Editing a nanobody against a reactive intermediate/imine deaminase

The target is a reactive intermediate/imine deaminase from an unclassified member of the Acidobacteriota. The site combines a stretch of helix with neighbouring loops, and the binder is a nanobody (VHH) of 112 residues. Every structure and every verdict on binding here comes from computation, and none from measurement.

Target sequence: MPFSDAILSGNTLYLAGRLGLDPKTGKAPEQIEEEIKNLLDGEKAVLAQAGMSMDDLVYVQIACTDLALFEKFNPIYKSYFTTKDMPAREFIGAGSLLRGGHFELQAIAVKK

Starting nanobody: EVQLVESGGGLVQAGGSLRLSCVASGITISGRFMAWYRQPPGNERDWVATIDAGLTYYADSVKGRFTVSRDNAKNTLYLQMNSLEPEDTATYYCWDFGLEIWGQGTLVTVSS

Folding the sequences together gives this model.
């Protein structure tokens, strides 16, 4: 069944889980930093379609196949937010993700 | 049954424009991770463009000339091709990364 990239209910946007896939191949890119950027750019684009930005996020959950990757993920992730308070976050281990992904992010945003 | 059916190909002079369509049946394409590929005569299929939510990506050879888009109401993926060159001659295919299915293709011939 197809699913939406996000569902807007009132002022609250529920973002579906997204991977950071290579747009040429549909699989995880070789460079982990590229995967992280693809993931976060994708979330930013979905938010923009709803007239929102990364700073409207209030809750974020990241599933990761190797928690040692947190040290690479976190600095890039932080760079997508401006000076606003960061959303609540859960960063957890997963056994595997589709298409060779190392990260999957789902989130909730609230428009002010 | 899921099908992708490409159309809109034809013979066009260099510098001309064409718009290709990929009509999907059996699935809703809204938000899906999809692409256009092309196969020049006697060569392998080459990636052309990808659409993923609101993000679009292009091969260097077509960037600035081609635009991928989607009309959710018509369940159709488009490729607008402007400033066509003889090297754009190929059979163009619509692709869905999730289902890993191709259409039959539509032939574009660009004459000098």
């Amino acid at each position: 069944m197809p699913f939406s990239d996000a569902i807007l209910s009132g002022n609250t946007l529920y973002l579906a889980g997204r991977l950071g896939l290579d747009p040429k191949t549909g699989k995880a890119p070789e460079q982990i930093e590229e995967e992280i950027k693809n993931l976060l750019d994708g979330e930013k684009a979905v938010l923009a379609q709803a007239g929102m930005s990364m700073d409207d996020l209030v809750y974020v959950q990241i599933a990761c196949t190797d928690l040692a990757l947190f040290e690479k993920f976190n600095p890039i992730y932080k760079s997508y937010f401006t000076t606003k308070d960061m959303p609540a976050r859960e960063f957890i281990g997963a056994g595997s993700l589709l298409r060779g992904g190392h990260f999957e992010l789902q989130a909730i945003a609230v428009k002010k | 049954e899921v099908q992708l059916v490409e159309s809109g190909g034809g013979l066009v002079q260099a510098g001309g424009s064409l718009r290709l369509s990929c009509v999907a049946s059996g699935i809703t394409i809204s938000g899906r991770f999809m692409a256009w590929y092309r196969q020049p005569p006697g060569n392998e299929r080459d990636w052309v463009a990808t659409i993923d939510a609101g993000l679009t990506y292009y091969a260097d050879s077509v960037k600035g000339r081609f635009t991928v888009s989607r009309d959710n109401a018509k369940n159709t993926l488009y490729l607008q091709m402007n400033s066509l060159e003889p090297e754009d001659t190929a059979t163009y295919y619509c692709w869905d990364f999730g289902l890993e299915i191709w259409g039959q293709g539509t032939l574009v011939t660009v004459s000098s």

Numbering runs sequentially along each chain and follows no antibody scheme. At the start, Phe33 of the nanobody's CDR1 rests against target Leu21, Pro23 and Gly26. Binder Thr50 and Tyr57 also meet Pro23, Trp47 meets Lys24, and Tyr37 and Thr50 hydrogen-bond to this loop's backbone. In CDR2, Asp52 pairs with target Arg18 and Leu55 lies on the helix. In CDR3, Phe97 covers target Lys24 to Gly26, and both it and Gly98 form backbone hydrogen bonds with target Arg99. Each round edits the best design so far, called the reference, and is judged against it.

1. Changing tyrosine 57 to histidine in CDR2 is predicted to be harmless, though it brings no gain. Histidine lies against target Pro23 as tyrosine does. Aromatic faces commonly stack on proline, and the smaller ring appears to be an adequate substitute. The starting design remains the reference.

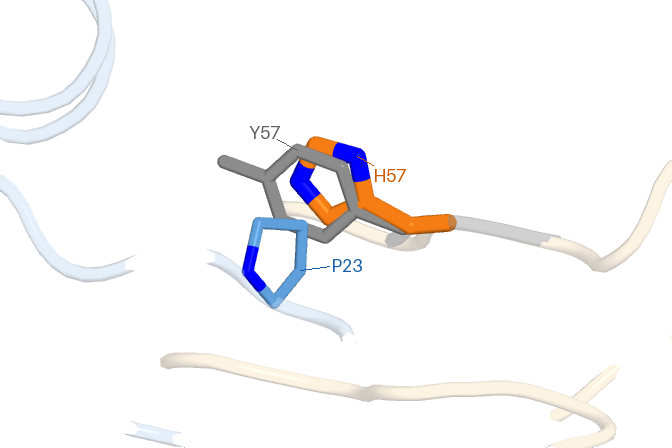
Tyrosine 57 to histidine beside target Pro23, with the old side chain in gray, the new one in orange and target residues in blue. Dashes in these pictures mark polar contacts in a single prediction; the text counts only contacts that most of the models share.

2. With threonine 28 to phenylalanine in CDR1, the design ranks about the same. Threonine only grazes target Pro2, and the larger phenylalanine finds no lasting partner, which suggests a position at the margin of the interface. Binder Phe97 also loses contact with target Lys24, at no evident cost. The edit is not kept.

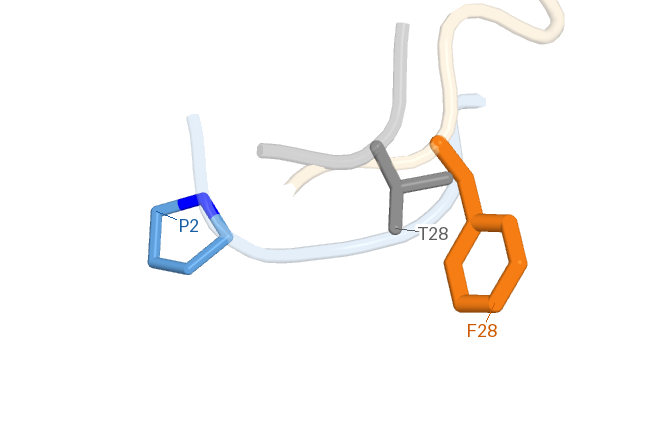
Threonine 28 to phenylalanine, shown with target Pro2.

3. Tyrosine 57 to valine makes the nanobody less likely to bind, by the model. The variant cannot be placed reliably on the target, so its contacts are unknown. Since histidine is tolerated here, a reasonable inference is that target Pro23 favors a flat ring, which short, branched valine cannot supply.

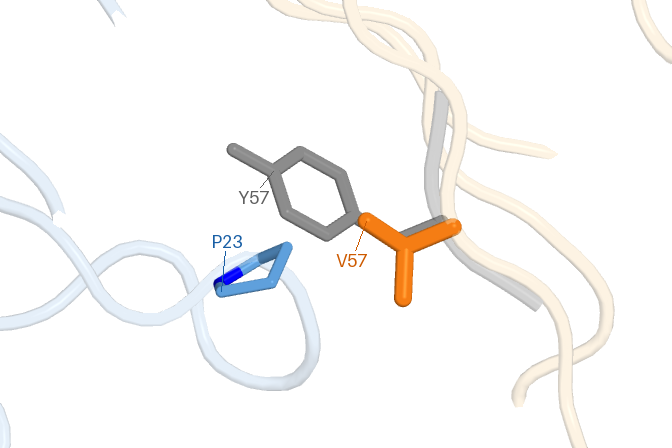
Tyrosine 57 to valine, shown with target Pro23.

4. Phenylalanine 33 to threonine in CDR1 and glycine 54 to histidine in CDR2 are together predicted to be very harmful. In the reference, Phe33 covers target Leu21, Pro23 and Gly26, while Gly54 brushes Gln49. The variant has no dependable modelled position. Lost nonpolar surface at the loop or added bulk near the helix could be responsible, and this round cannot separate them.

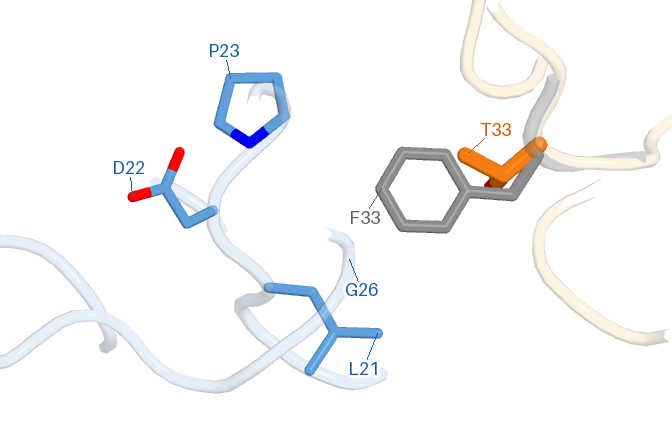
Phenylalanine 33 to threonine, with the variant laid onto the reference pose beside target Leu21, Asp22, Pro23 and Gly26.

5. Serine 30 to threonine in CDR1, combined with aspartate 52 to glycine in CDR2, ranks far worse. Ser30 has no stable contact with the target, whereas Asp52 forms a salt bridge with target Arg18. Glycine removes that charge and may loosen the backbone, making it the likelier cause, although the edits are not separated and the variant's placement is uncertain.

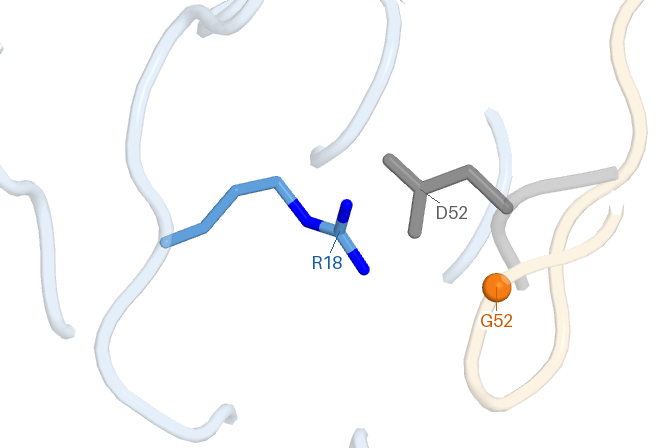
Aspartate 52 to glycine, shown with target Arg18.

6. Alanine 53 to valine in CDR2 is expected to enhance affinity. Alanine only skims target Asp5, Arg18, Val46 and Gln49, while valine settles against Ala45, Val46 and Gln49 on the helix. Its extra methyl groups probably fill space over this largely nonpolar patch. The gain comes even though binder Phe97 slips off target Lys24. The Val53 design becomes the reference.

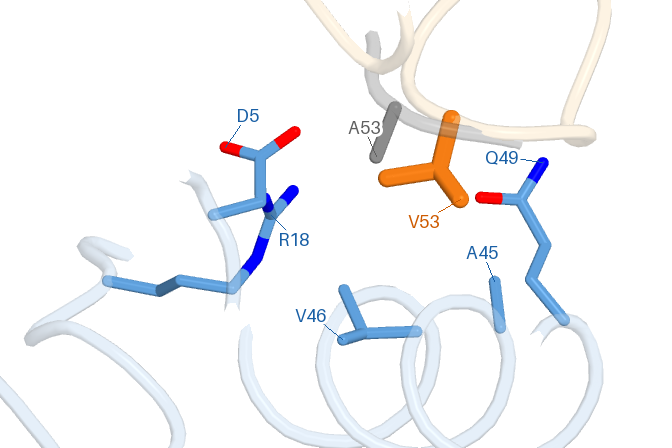
Alanine 53 to valine among target Asp5, Arg18, Ala45, Val46 and Gln49.

7. The pairing of aspartate 52 to glutamine in CDR2 with phenylalanine 97 to serine in CDR3 leaves the design much less likely to bind, by the model. Neutral glutamine cannot reproduce the salt bridge to target Arg18, and serine lacks the ring that covers target Thr25 and Gly26. Either loss could matter, and no trustworthy arrangement of the complex emerges to distinguish them.

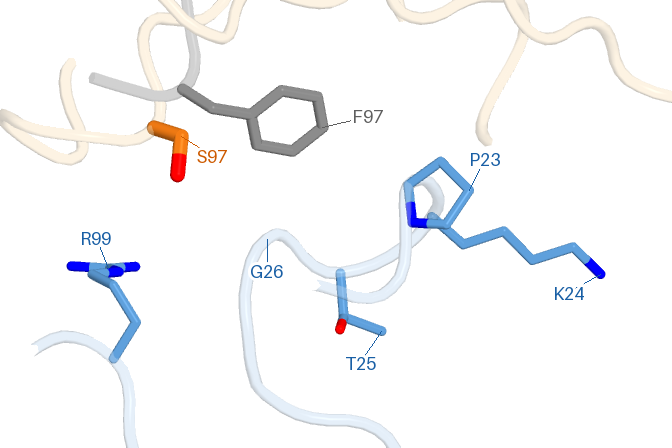
Phenylalanine 97 to serine, shown with target Pro23, Lys24, Thr25, Gly26 and Arg99.

8. Made alone, phenylalanine 33 to valine is predicted to be harmful. The contacts with target Leu21, Pro23 and Gly26 disappear, and valine makes no persistent ones in their place. Hydrophobic character therefore seems insufficient at this position unless the side chain is also long enough to reach the loop.

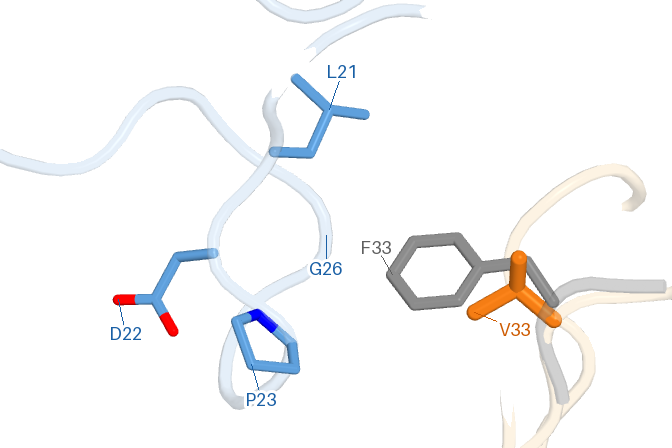
Phenylalanine 33 to valine beside target Leu21, Asp22, Pro23 and Gly26.

9. A variant carrying phenylalanine 33 to methionine and aspartate 52 to leucine ranks worse. Methionine, longer than valine, preserves the contacts with target Leu21, Pro23 and Gly26. Leucine resembles aspartate in shape but is uncharged, and the salt bridge to target Arg18 gives way to a glancing touch. The contacts point to the lost charge, although methionine may also fit less well than a ring.

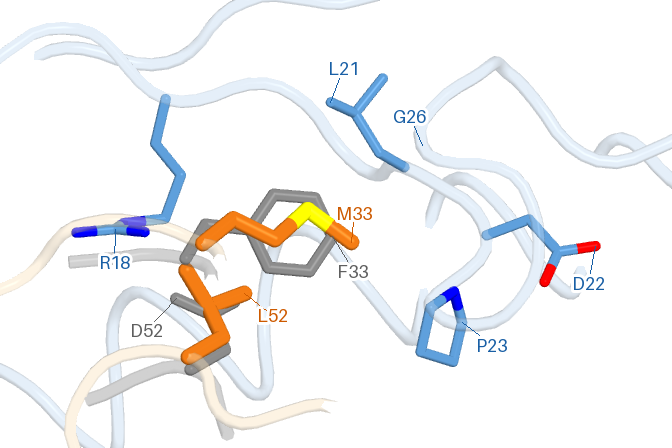
Phenylalanine 33 to methionine and aspartate 52 to leucine, with target Arg18, Leu21, Asp22, Pro23 and Gly26.

10. Threonine 28 to asparagine and tyrosine 57 to tryptophan are jointly predicted to be helpful. Position 28 stays out of regular contact with the target before and after, while tryptophan takes over the contact with target Pro23. Its broader ring may cover the proline more fully, in keeping with rounds 1 and 3, but this round alone cannot assign the credit. Both edits join Val53 in the reference.

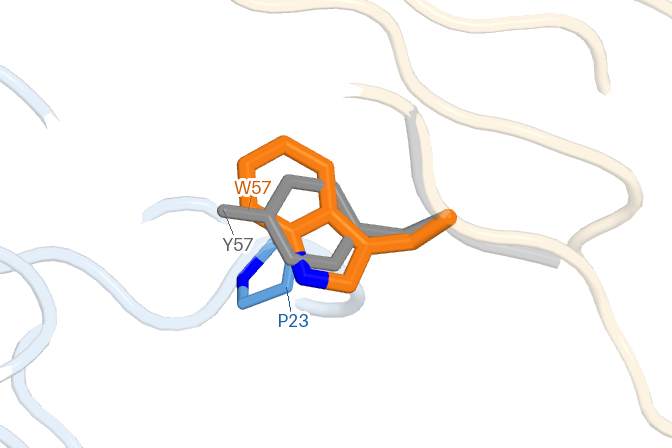
Tyrosine 57 to tryptophan, shown with target Pro23.

11. Phenylalanine 33 to tryptophan is expected to reduce affinity sharply. The new ring still meets target Leu21, Pro23 and Gly26, but binder Phe97 loses target Thr25, and binder Gly98 loses its backbone hydrogen bond to target Arg99. The extra bulk plausibly displaces CDR3, so an edit that preserves its own contacts can still disturb those of another loop.

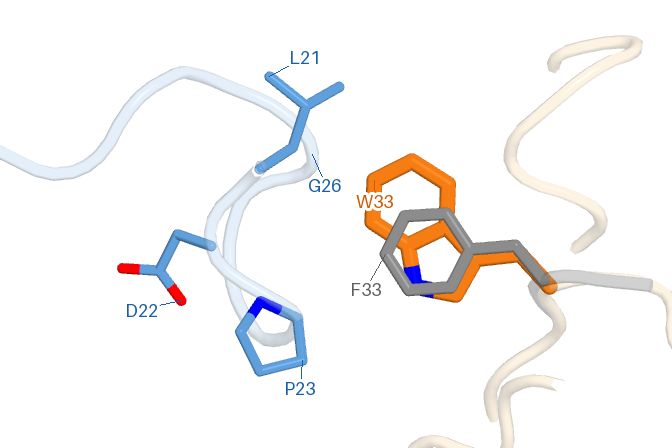
Phenylalanine 33 to tryptophan beside target Leu21, Asp22, Pro23 and Gly26.

12. Changing glycine 98 to tryptophan in CDR3 makes the design more likely to bind, by the model. Glycine offers only its backbone hydrogen bond to target Arg99. Tryptophan keeps that bond and nestles against target Met1, Leu19, Leu21, Leu98 and Arg99, probably burying a mostly hydrophobic surface that glycine leaves uncovered. Trp98 is carried into the reference.

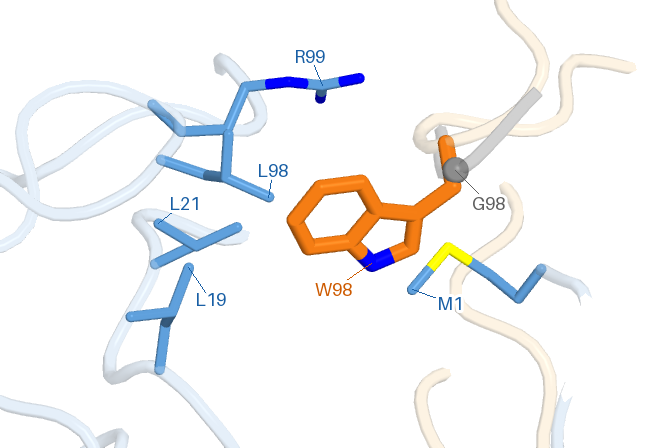
Glycine 98 to tryptophan among target Met1, Leu19, Leu21, Leu98 and Arg99.

13. Tryptophan 98 to asparagine ranks worse. Asparagine retains the backbone hydrogen bond to target Arg99 and still touches Met1, but it no longer reaches the target's leucines. Because the bond is present with glycine, asparagine and tryptophan alike, the advantage of tryptophan most likely lies in its large nonpolar surface.

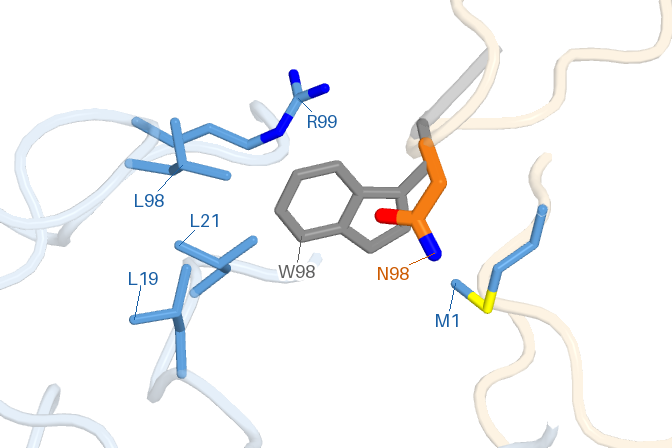
Tryptophan 98 to asparagine among target Met1, Leu19, Leu21, Leu98 and Arg99.

14. Reverting tryptophan 57 to tyrosine while also changing tryptophan 98 to asparagine is predicted to be very harmful. Tyr57 still lies on target Pro23, and Asn98 is left with just the backbone bond to target Arg99. The decline is larger than with Asn98 alone, which suggests that Trp57 contributes in its own right and supports a role for it in round 10.

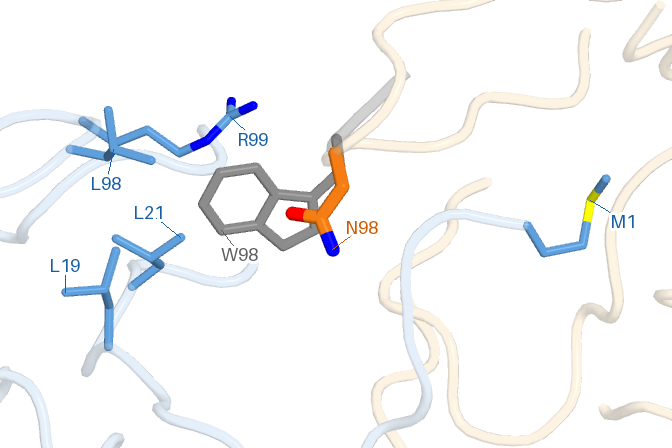
Tryptophan 98 to asparagine in the double variant, with target Met1, Leu19, Leu21, Leu98 and Arg99.

15. With leucine 55 to lysine in CDR2, the design ranks far worse. Leucine rests against target Asp41 and Ala45, and lysine exchanges that fit for a salt bridge with Asp41. Binder Phe97 also loses target Lys24. A surface ion pair competes with water, and here it apparently fails to repay the loss of close packing on the helix.

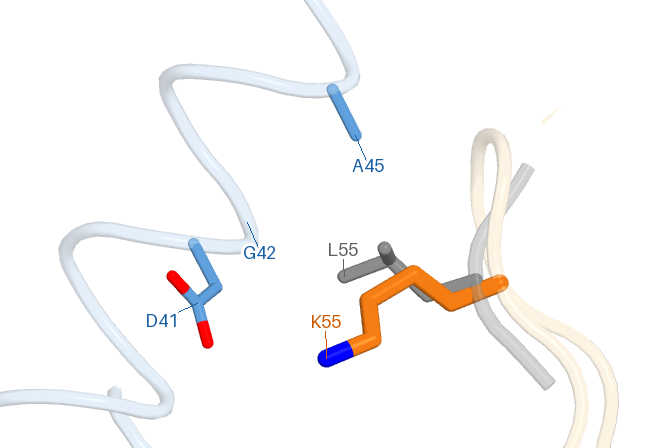
Leucine 55 to lysine, shown with target Asp41, Gly42 and Ala45.

16. Phenylalanine 33 to valine, this time with glycine 54 to aspartate, is expected to reduce affinity greatly. Val33 again fails to engage the target, and Asp54 merely grazes target Ala45, where glycine brushes Ala45 and Gln49. Binder Val53 loses target Val46, Phe97 moves from target Lys24 and Thr25 to Leu21, and binder Glu100 comes to rest against target Arg99. The decline exceeds that in round 8, but the reference has changed too, so the difference cannot be assigned to Asp54 alone.

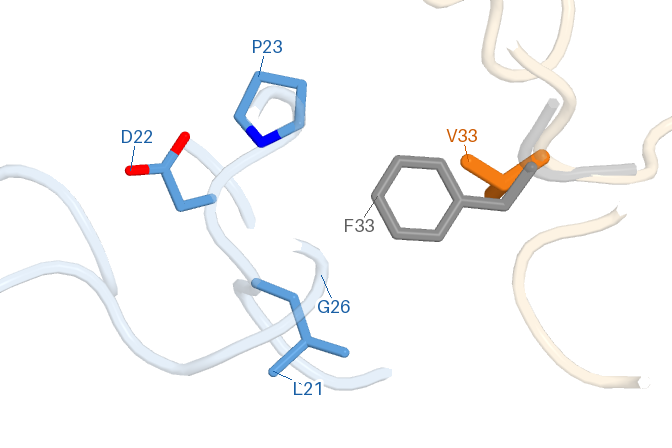
Phenylalanine 33 to valine in the double variant, with target Leu21, Asp22, Pro23 and Gly26.

17. Glutamate 100 to aspartate in CDR3 makes binding much less likely, by the model. In the reference, Glu100 forms a salt bridge with target Arg99. Aspartate has the same charge but is a methylene shorter, and it holds no lasting contact. Binder Phe97 also shifts from target Lys24 and Thr25 to Leu21 and Arg99, while Phe33 loses target Leu21. The reach of glutamate may thus help to hold CDR3 in place.

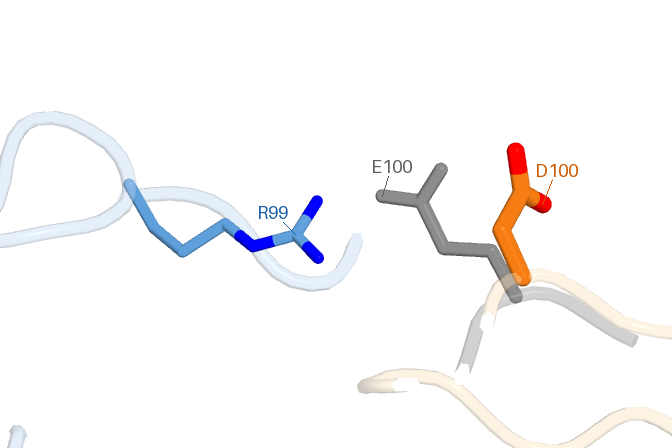
Glutamate 100 to aspartate, shown with target Arg99.

The best design overall is the reference established in round 12, which ranks far better than the start and has a confidently predicted interface. It carries threonine 28 to asparagine, alanine 53 to valine, tyrosine 57 to tryptophan and glycine 98 to tryptophan.

Final nanobody: EVQLVESGGGLVQAGGSLRLSCVASGINISGRFMAWYRQPPGNERDWVATIDVGLTWYADSVKGRFTVSRDNAKNTLYLQMNSLEPEDTATYYCWDFWLEIWGQGTLVTVSS

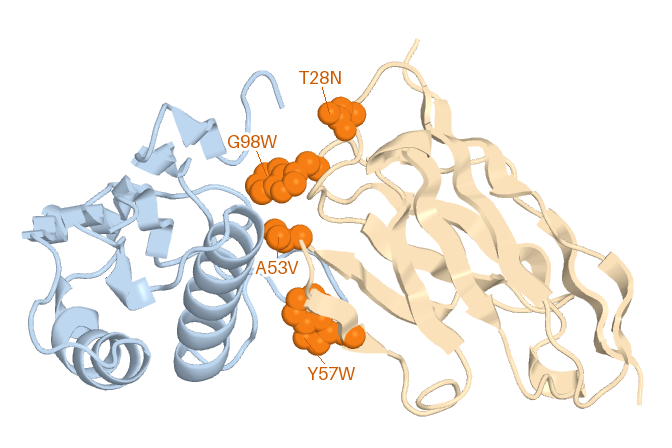
The whole final complex, with the target in pale blue, the binder in pale orange and the side chains that differ from the start as orange spheres.

The predictions favor a binder that surrounds the target loop from Leu21 to Gly26 with aromatic side chains of suitable size. On the nanobody, this means phenylalanine at 33 and a ring at 57, preferably tryptophan, alongside Phe97, Trp47 and the hydrogen bonds from Tyr37 and Thr50. They also favor tryptophan at binder position 98, over the target's patch of methionine and leucines, and aliphatic residues on the helix, with valine at binder position 53 and leucine at 55. Acidic residues complete the modelled interface, with binder Glu100 reaching target Arg99 and binder Asp52 facing target Arg18, although the evidence for Asp52 comes only from paired edits. Binder Asn28 has no demonstrated role.

The changes to avoid in the binder, according to the predictions, are valine at 33 or 57, the extra bulk of tryptophan at 33, a small or polar residue at 98, lysine at 55, a shorter acid at 100 and, probably, loss of the charge at 52.